Student: The target is a FeoC-type helix-turn-helix transcriptional regulator from Gammaproteobacteria, possibly one domain of it: MILTRLKDHLVVNGRTNRTELAKIFGISEDGIDAMLTLWVAKGKISTTVSERPRLGQLNCDVYYRWNEEYELAVTVIN

The starting binder is an antibody Fv: VH: QITLKESGPTLVKPTQTLTLTCTVSGFSLTSYNIHWIRQPPGKALEWLGVIFVSDLKGYNAAFMSRLTITKDNSKNQVVLTMNNMDPVDTATYYCARQDRNHYALDYWGQGTLVTVSS VL: DIQMTQSPSSLSASVGDRVTITCKASQDIIYDLAWYQQKPGKAPKLLIYDASNRYTGVPDRFSGSGYGTDFTFTISSLQPEDIATYFCQQHFSGRYTFGQGTKLEIK

A model of the two together, with the target as the first chain:
């Protein structure tokens, strides 16, 4: 559902700013972080933090990108 | 010994459909995304599209109405289909492999020149 | 789409010269930029990825730098075999785009 749409977005559109993802999917930035947390923990999504001065302020832009790395053969079995 | 090789017709008439096959060796299409790029004679490289390991596709907006990319993992083949060819589509067509870590195009085929002319 | 603007479009230099080519992105692409070398009649070859990392087997005289929108490619000491067209390409977006190319000739 929404997780599949998030994955497909990152795969097809490439590296995407967290703020942009939040706008596209109509949820908070914290909501984006929460939804992607398992993929980030597994290394399926990489996170890049970019600090940029804007109007005399230090801002952090967070970017997400899907990793196309070889996936381990994970057996979903008990 | 990673290789990509483009094959197909070298001469196409206007309005006809072009079909090019990229045959890969030394790696699996289940692990790597494949891109198509073209280059008109003496001009810049132009990205056409990508087929992802998941079978999702991305297309250049300028071509998406007449461009289709498909693949057969078991045959190590990626197929480009472009409808309604025009003389302005005369170019060398390349397939290239996307690196899994940095996403640049690390291996390219030798390219095939397709001439569109009456 | 993200437009990549290279300059110069062509240049002529002597063996041993330091050569600099620039590439400007129409939006912030952080460091997701590659440089390719294309010799006449051949496919492009990857030289630099992630703005500054040399690809395997690429000589030390080739280097890249930049972050955000402004990127530089440098050949520290031009060799005769470096005659080629050089392209930048962004891999930030899933819809890749290339610069127009810079044709490098030897005087």
């Amino acid at each position: 559902m929404i997780l599949t749409r998030l994955k497909d977005h990152l795969v097809v559109n490439g590296r995407t700013n967290r703020t942009e993802l939040a706008k596209i999917f109509g949820i908070s930035e914290d909501g984006i972080d929460a939804m992607l947390t398992l993929w980030v923990a597994k290394g399926k999504i990489s996170t890049t933090v970019s600090e940029r001065p804007r109007l005399g302020q230090l801002n952090c832009d967070v970017y997400y990108r899907w990793n196309e790395e070889y996936e381990l053969a994970v057996t979903v079995i008990n | 010994q990673i290789t990509l090789k483009e094959s197909g017709p070298t001469l196409v008439k206007p309005t006809q459909t072009l079909t090019l096959t990229c045959t890969v060796s030394g790696f699996s299409l289940t692990s790597y995304n494949i891109h198509w790029i073209r280059q008109p004679p003496g001009k810049a490289l132009e990205w056409l599209g990508v087929i992802f390991v998941s079978d999702l596709k991305g297309y250049n907006a300028a071509f998406m109405s007449r461009l289709t990319i498909t693949k057969d993992n078991s045959k190590n083949q990626v197929v480009l289909t472009m409808n309604n060819m025009d003389p302005v589509d005369t170019a060398t067509y390349y397939c290239a492999r996307q690196d899994r870590n940095h996403y640049a195009l690390d291996y390219w085929g030798q390219g095939t020149l397709v001439t569109v002319s009456s | 789409d993200i437009q990549m603007t290279q300059s110069p479009s062509s240049l002529s230099a002597s063996v041993g010269d330091r050569v600099t080519i620039t590439c400007k992105a129409s939006q912030d692409i952080i460091y997701d930029l590659a440089w390719y070398q294309q010799k006449p009649g051949k496919a492009p070859k990857l030289l630099i990825y992630d703005a500054s990392n040399r690809y395997t087997g690429v000589p030390d005289r080739f280097s890249g730098s930049g972050y955000g929108t402004d990127f530089t490619f440098t050949i520290s000491s031009l060799q005769p075999e470096d005659i080629a067209t050089y392209f930048c390409q962004q891999h930030f977006s899933g819809r890749y785009t290339f610069g127009q190319g810079t044709k490098l000739e030897i005087k």

Where do they meet?

Tutor: Every binding outcome here rests on a computed assessment of a predicted structure, and neither is measured. H: and L: mark the heavy and light chains, each numbered sequentially; target residues have no prefix.

H:F52 and H:L56 cover V11 and V12 on a target helix. In CDR-H3, H:R100, H:N101 and H:Y103 meet the stretch from R65 to the acidic E68 and E69. L:D32 forms a salt bridge with R15, while L:F92 and L:G94 make backbone hydrogen bonds to R15 and N13, respectively.

Student: Taking that as the parent, what does H:N101E/L:F92Q do?

Tutor: Predicted affinity falls sharply. In the parent, the H:N101 backbone bonds to R65, and L:F92 lies against R15 and Y63. The variant cannot be placed reliably, so I can only suspect the lost ring or the new acid near an acidic loop.

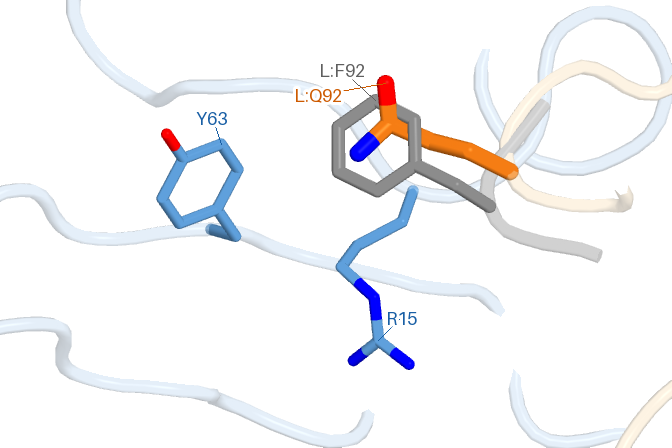
L:F92Q beside target R15 and Y63, with the old side chain gray, the new one orange and target residues blue. Throughout, dashed lines are the polar contacts of just the one model drawn; a bond that most other predictions lack is treated as absent in the text.

Student: What about H:Y103P/L:G94L?

Tutor: It is predicted to impair binding severely. The parent's H:Y103 bonds to the backbone of W66 and E68, and L:G94 to that of N13. Proline lacks the tyrosine hydroxyl and leucine may distort a glycine turn, but there is no dependable structure to check.

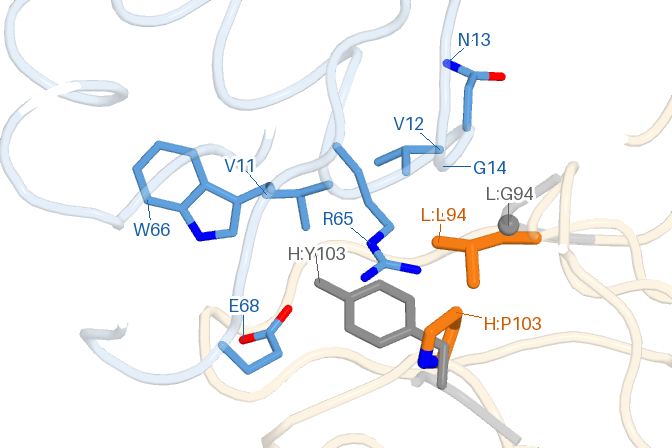
H:Y103P and L:G94L with target N13, R65, W66 and E68.

Student: And L:F92Y alone?

Tutor: Predicted affinity is essentially unchanged, so the parent stays. Tyrosine keeps the backbone bond to R15 and the ring contacts with R15 and Y63. Its hydroxyl appears to add nothing.

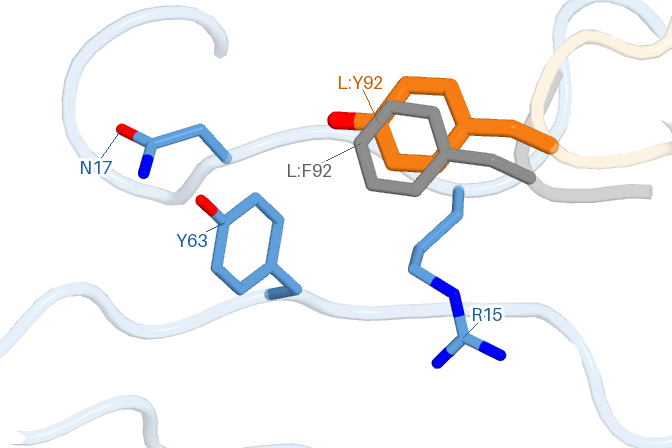
L:F92Y with target R15, N17 and Y63.

Student: How does H:G58S/H:N101R fare?

Tutor: Predicted affinity rises, and this variant becomes the parent. H:S58 grazes V12, where glycine had no lasting contact. H:R101 keeps the backbone bond to R65 and now lies along E69. A long, positive side chain plausibly suits that acidic loop, though either edit could be responsible.

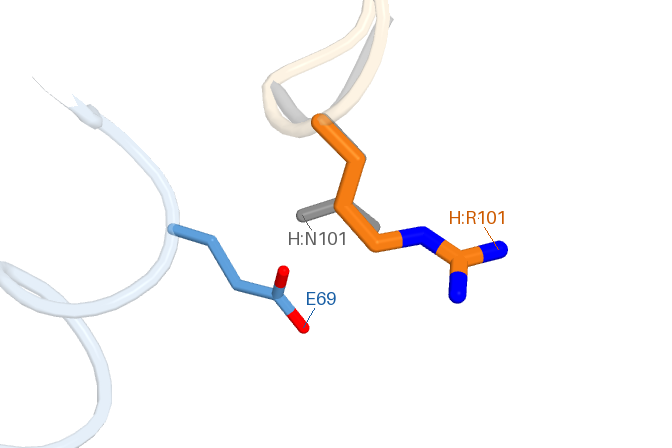
H:N101R beside target E69.

Student: What happens with H:F52Y/L:F92H?

Tutor: The pair is predicted to weaken binding greatly. H:Y52 still covers V11 and V12 and adds a hydrogen bond to the V11 backbone, while L:H92 keeps the phenylalanine's partners. The contacts do not explain the loss.

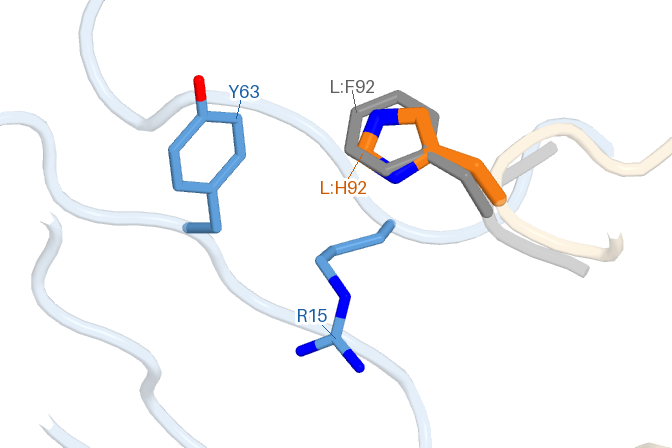
L:F92H with target R15 and Y63.

Student: And with H:R100Y/L:D32Y?

Tutor: Predicted affinity decreases steeply. The edits remove an arginine that lies against E68 and E69 and the aspartate that pairs with R15. No trustworthy arrangement emerges, but losing complementary charge at two places may contribute.

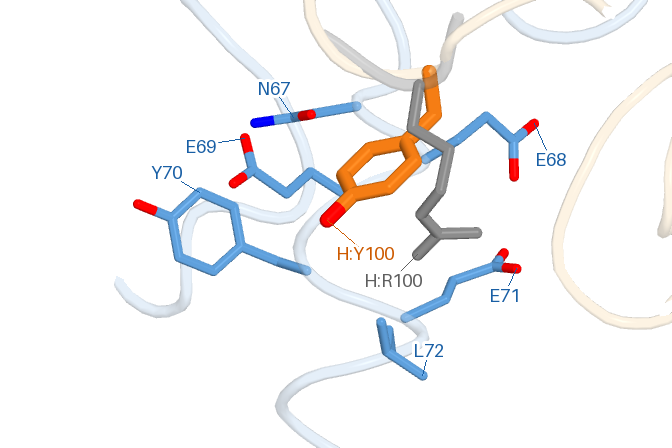
H:R100Y, laid onto the parent's pose, with target residues N67 through L72.

Student: What if the pair is H:R100Y/L:F92I?

Tutor: There is again a large fall in predicted affinity. H:Y100 touches E69 but loses the arginine's bond to the E68 backbone. L:I92 holds R15 yet loses Y63, perhaps because it lacks the ring's reach. Either loss could matter.

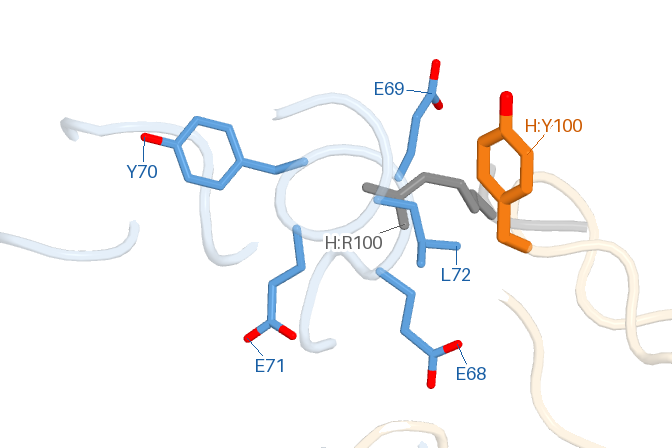
H:R100Y with target residues E68 through L72.

Student: What does H:V53T change?

Tutor: Predicted affinity holds about steady, and valine stays. Both side chains only brush E68, so a polar group of similar size seems to matter little at this edge.

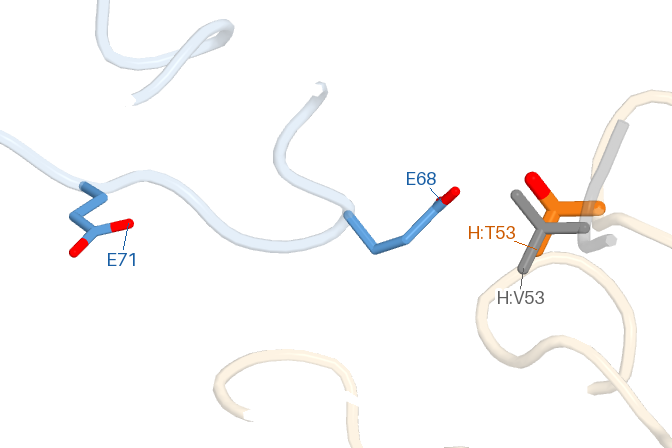
H:V53T with target E68 and E71.

Student: How about H:R100M/H:R101E?

Tutor: This variant is predicted to impair binding heavily. H:M100 stays against E68 and E69 without the hydrogen bond. H:E101 keeps its backbone bond to R65 but shifts from E69 to L72. Trading two positive charges for a neutral and a negative side chain probably suits the acidic loop poorly.

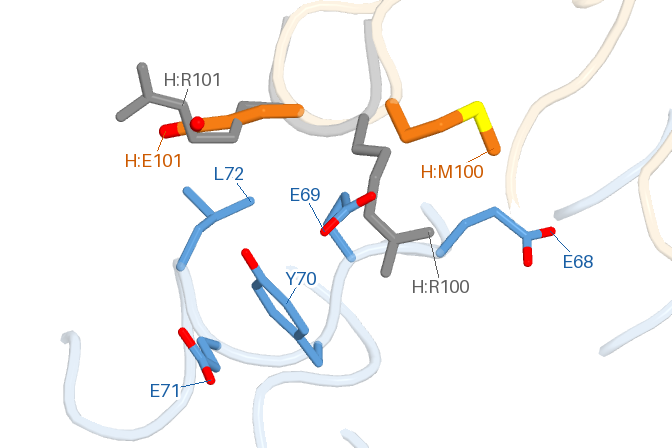
H:R100M/H:R101E with target E68, E69 and L72.

Student: And H:Y103H?

Tutor: It is predicted to strengthen binding and is carried into the parent. Histidine remains against R65, giving up the tyrosine's bonds to the W66 and E68 backbone for one to N67. Elsewhere, L:Y31 gains a hydrogen bond to T48. The smaller polar ring may let both chains settle more favorably.

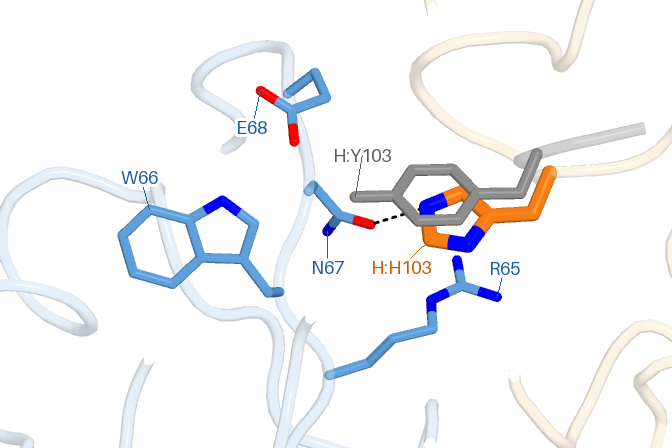
H:Y103H with target R65, W66, N67 and E68.

Student: What comes of H:R100D/L:D32Q?

Tutor: Predicted affinity falls a long way. In this parent L:D32 forms salt bridges with both R15 and R65, which neutral glutamine cannot do, and H:D100 would face E68 and E69. Charge mismatch is a reasonable guess, although the variant's placement is uncertain.

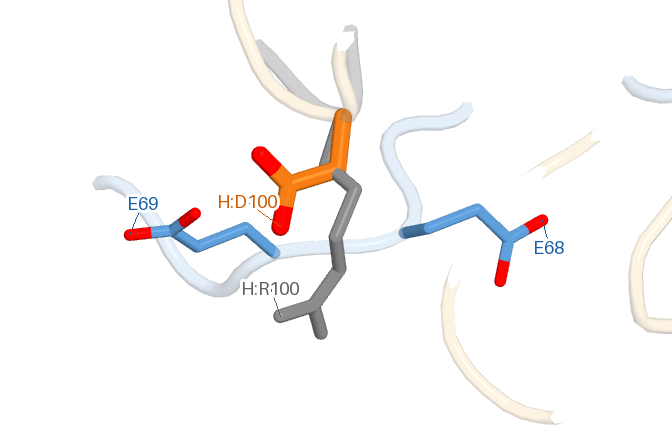
H:R100D, laid onto the parent's pose, with target E68 and E69.

Student: What about H:H103W?

Tutor: Predicted affinity decreases. Tryptophan touches R65 and N67 but loses the hydrogen bond to N67. The bonds from H:R101 to R65 and L:Y31 to T48 also vanish, as does the contact between H:V53 and E68. This suggests that the bulky ring displaces other parts of the interface.

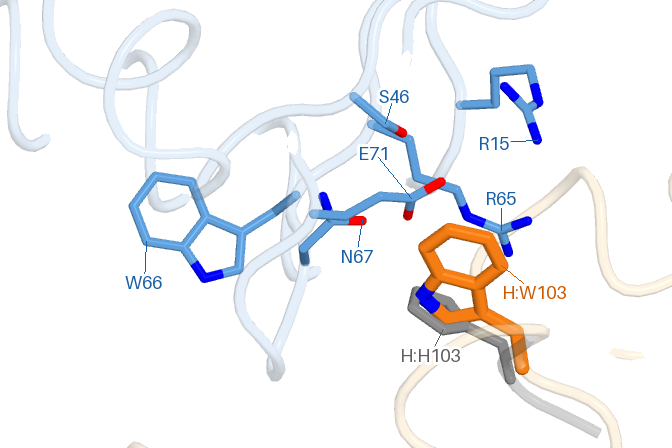
H:H103W with target R65, W66 and N67.

Student: How does H:F52H/H:R100G do?

Tutor: Predicted affinity increases, making this the parent. H:H52 keeps V11 but releases V12, whose backbone now bonds to H:S58. H:G100 bonds backbone to backbone with E68 and E69. Glycine may let the loop approach closely enough to outweigh both the lost arginine and a new like-charge encounter between H:D99 and E69. Positive charge at H:100 thus appears dispensable, though neither edit is isolated.

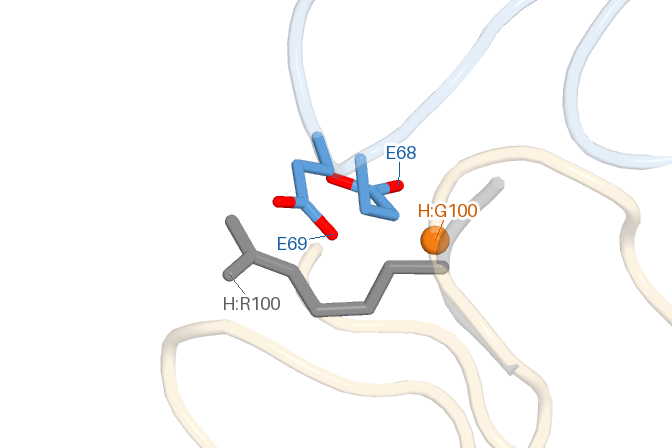
H:R100G with target E68 and E69.

Student: And H:H103D/L:H91Y?

Tutor: Together they are predicted to weaken binding. H:D103 forms a salt bridge with R65 but lacks the bonds that histidine makes in this parent to N67 and the W66 backbone. L:Y91 loses a faint contact with R65, L:Y31 leaves T75 and I77, and L:Y67 also leaves I77. The new charge pair apparently cannot compensate.

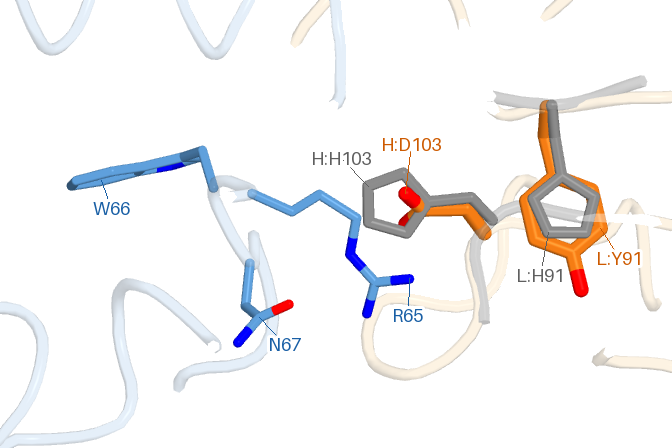
H:H103D/L:H91Y with target R65, W66 and N67.

Student: What does H:R101K/L:I30L give?

Tutor: Predicted affinity stays about level, and the parent is kept. Lysine retains the backbone bond to R65 and contact with E69, but loses the E69 salt bridge and the bond to the Y70 backbone. L:L30 keeps Y63 while losing R15 and T48, and L:Y31 no longer rests against T48. The contacts do not explain why this costs so little.

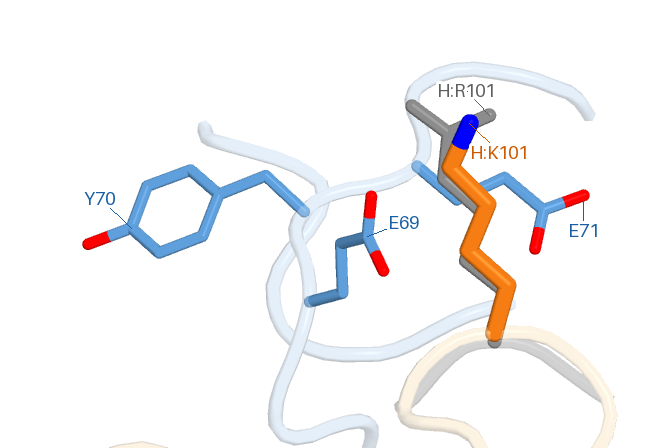
H:R101K with target E69, Y70 and E71.

Student: Which design comes out best overall?

Tutor: The one carrying H:F52H/H:G58S/H:R100G/H:N101R/H:Y103H, with the light chain unchanged. Its predicted affinity is far above that of the start, and its interface is modelled with confidence.

Its sequence is: VH: QITLKESGPTLVKPTQTLTLTCTVSGFSLTSYNIHWIRQPPGKALEWLGVIHVSDLKSYNAAFMSRLTITKDNSKNQVVLTMNNMDPVDTATYYCARQDGRHHALDYWGQGTLVTVSS VL: DIQMTQSPSSLSASVGDRVTITCKASQDIIYDLAWYQQKPGKAPKLLIYDASNRYTGVPDRFSGSGYGTDFTFTISSLQPEDIATYFCQQHFSGRYTFGQGTKLEIK

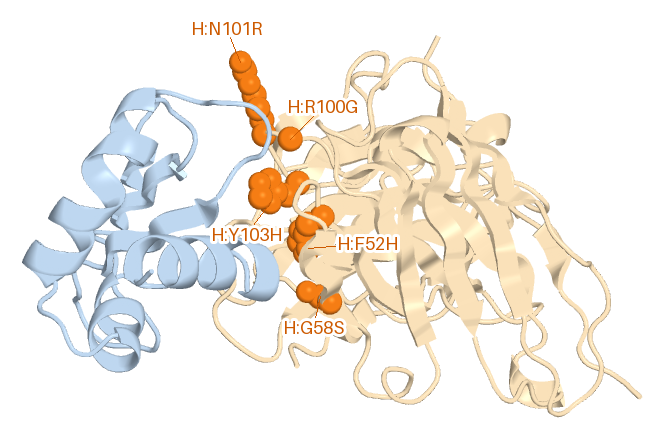
The whole final complex, with the target pale blue, the binder pale orange and side chains that differ from the start as orange spheres.

Student: So what does this target want from a binder?

Tutor: The predictions favor a CDR-H3 that follows the stretch from R65 to Y70 closely: glycine at H:100 for backbone pairing, arginine or lysine at H:101 beside E69, and histidine at H:103 by R65 and N67. Only the histidine's benefit is shown by a single edit. On the helix, they favor H:H52 and H:L56 over V11, with H:S58 bonding to the V12 backbone.

In the light chain, they favor keeping acidic L:D32 between R15 and R65, phenylalanine or tyrosine at L:92 against R15 and Y63, and L:G94 beside N13.

They argue against tryptophan at H:103. Less certainly, because the edits come in pairs, they also disfavor acids at H:100 or H:101, proline or aspartate at H:103, and removing the charge of L:D32.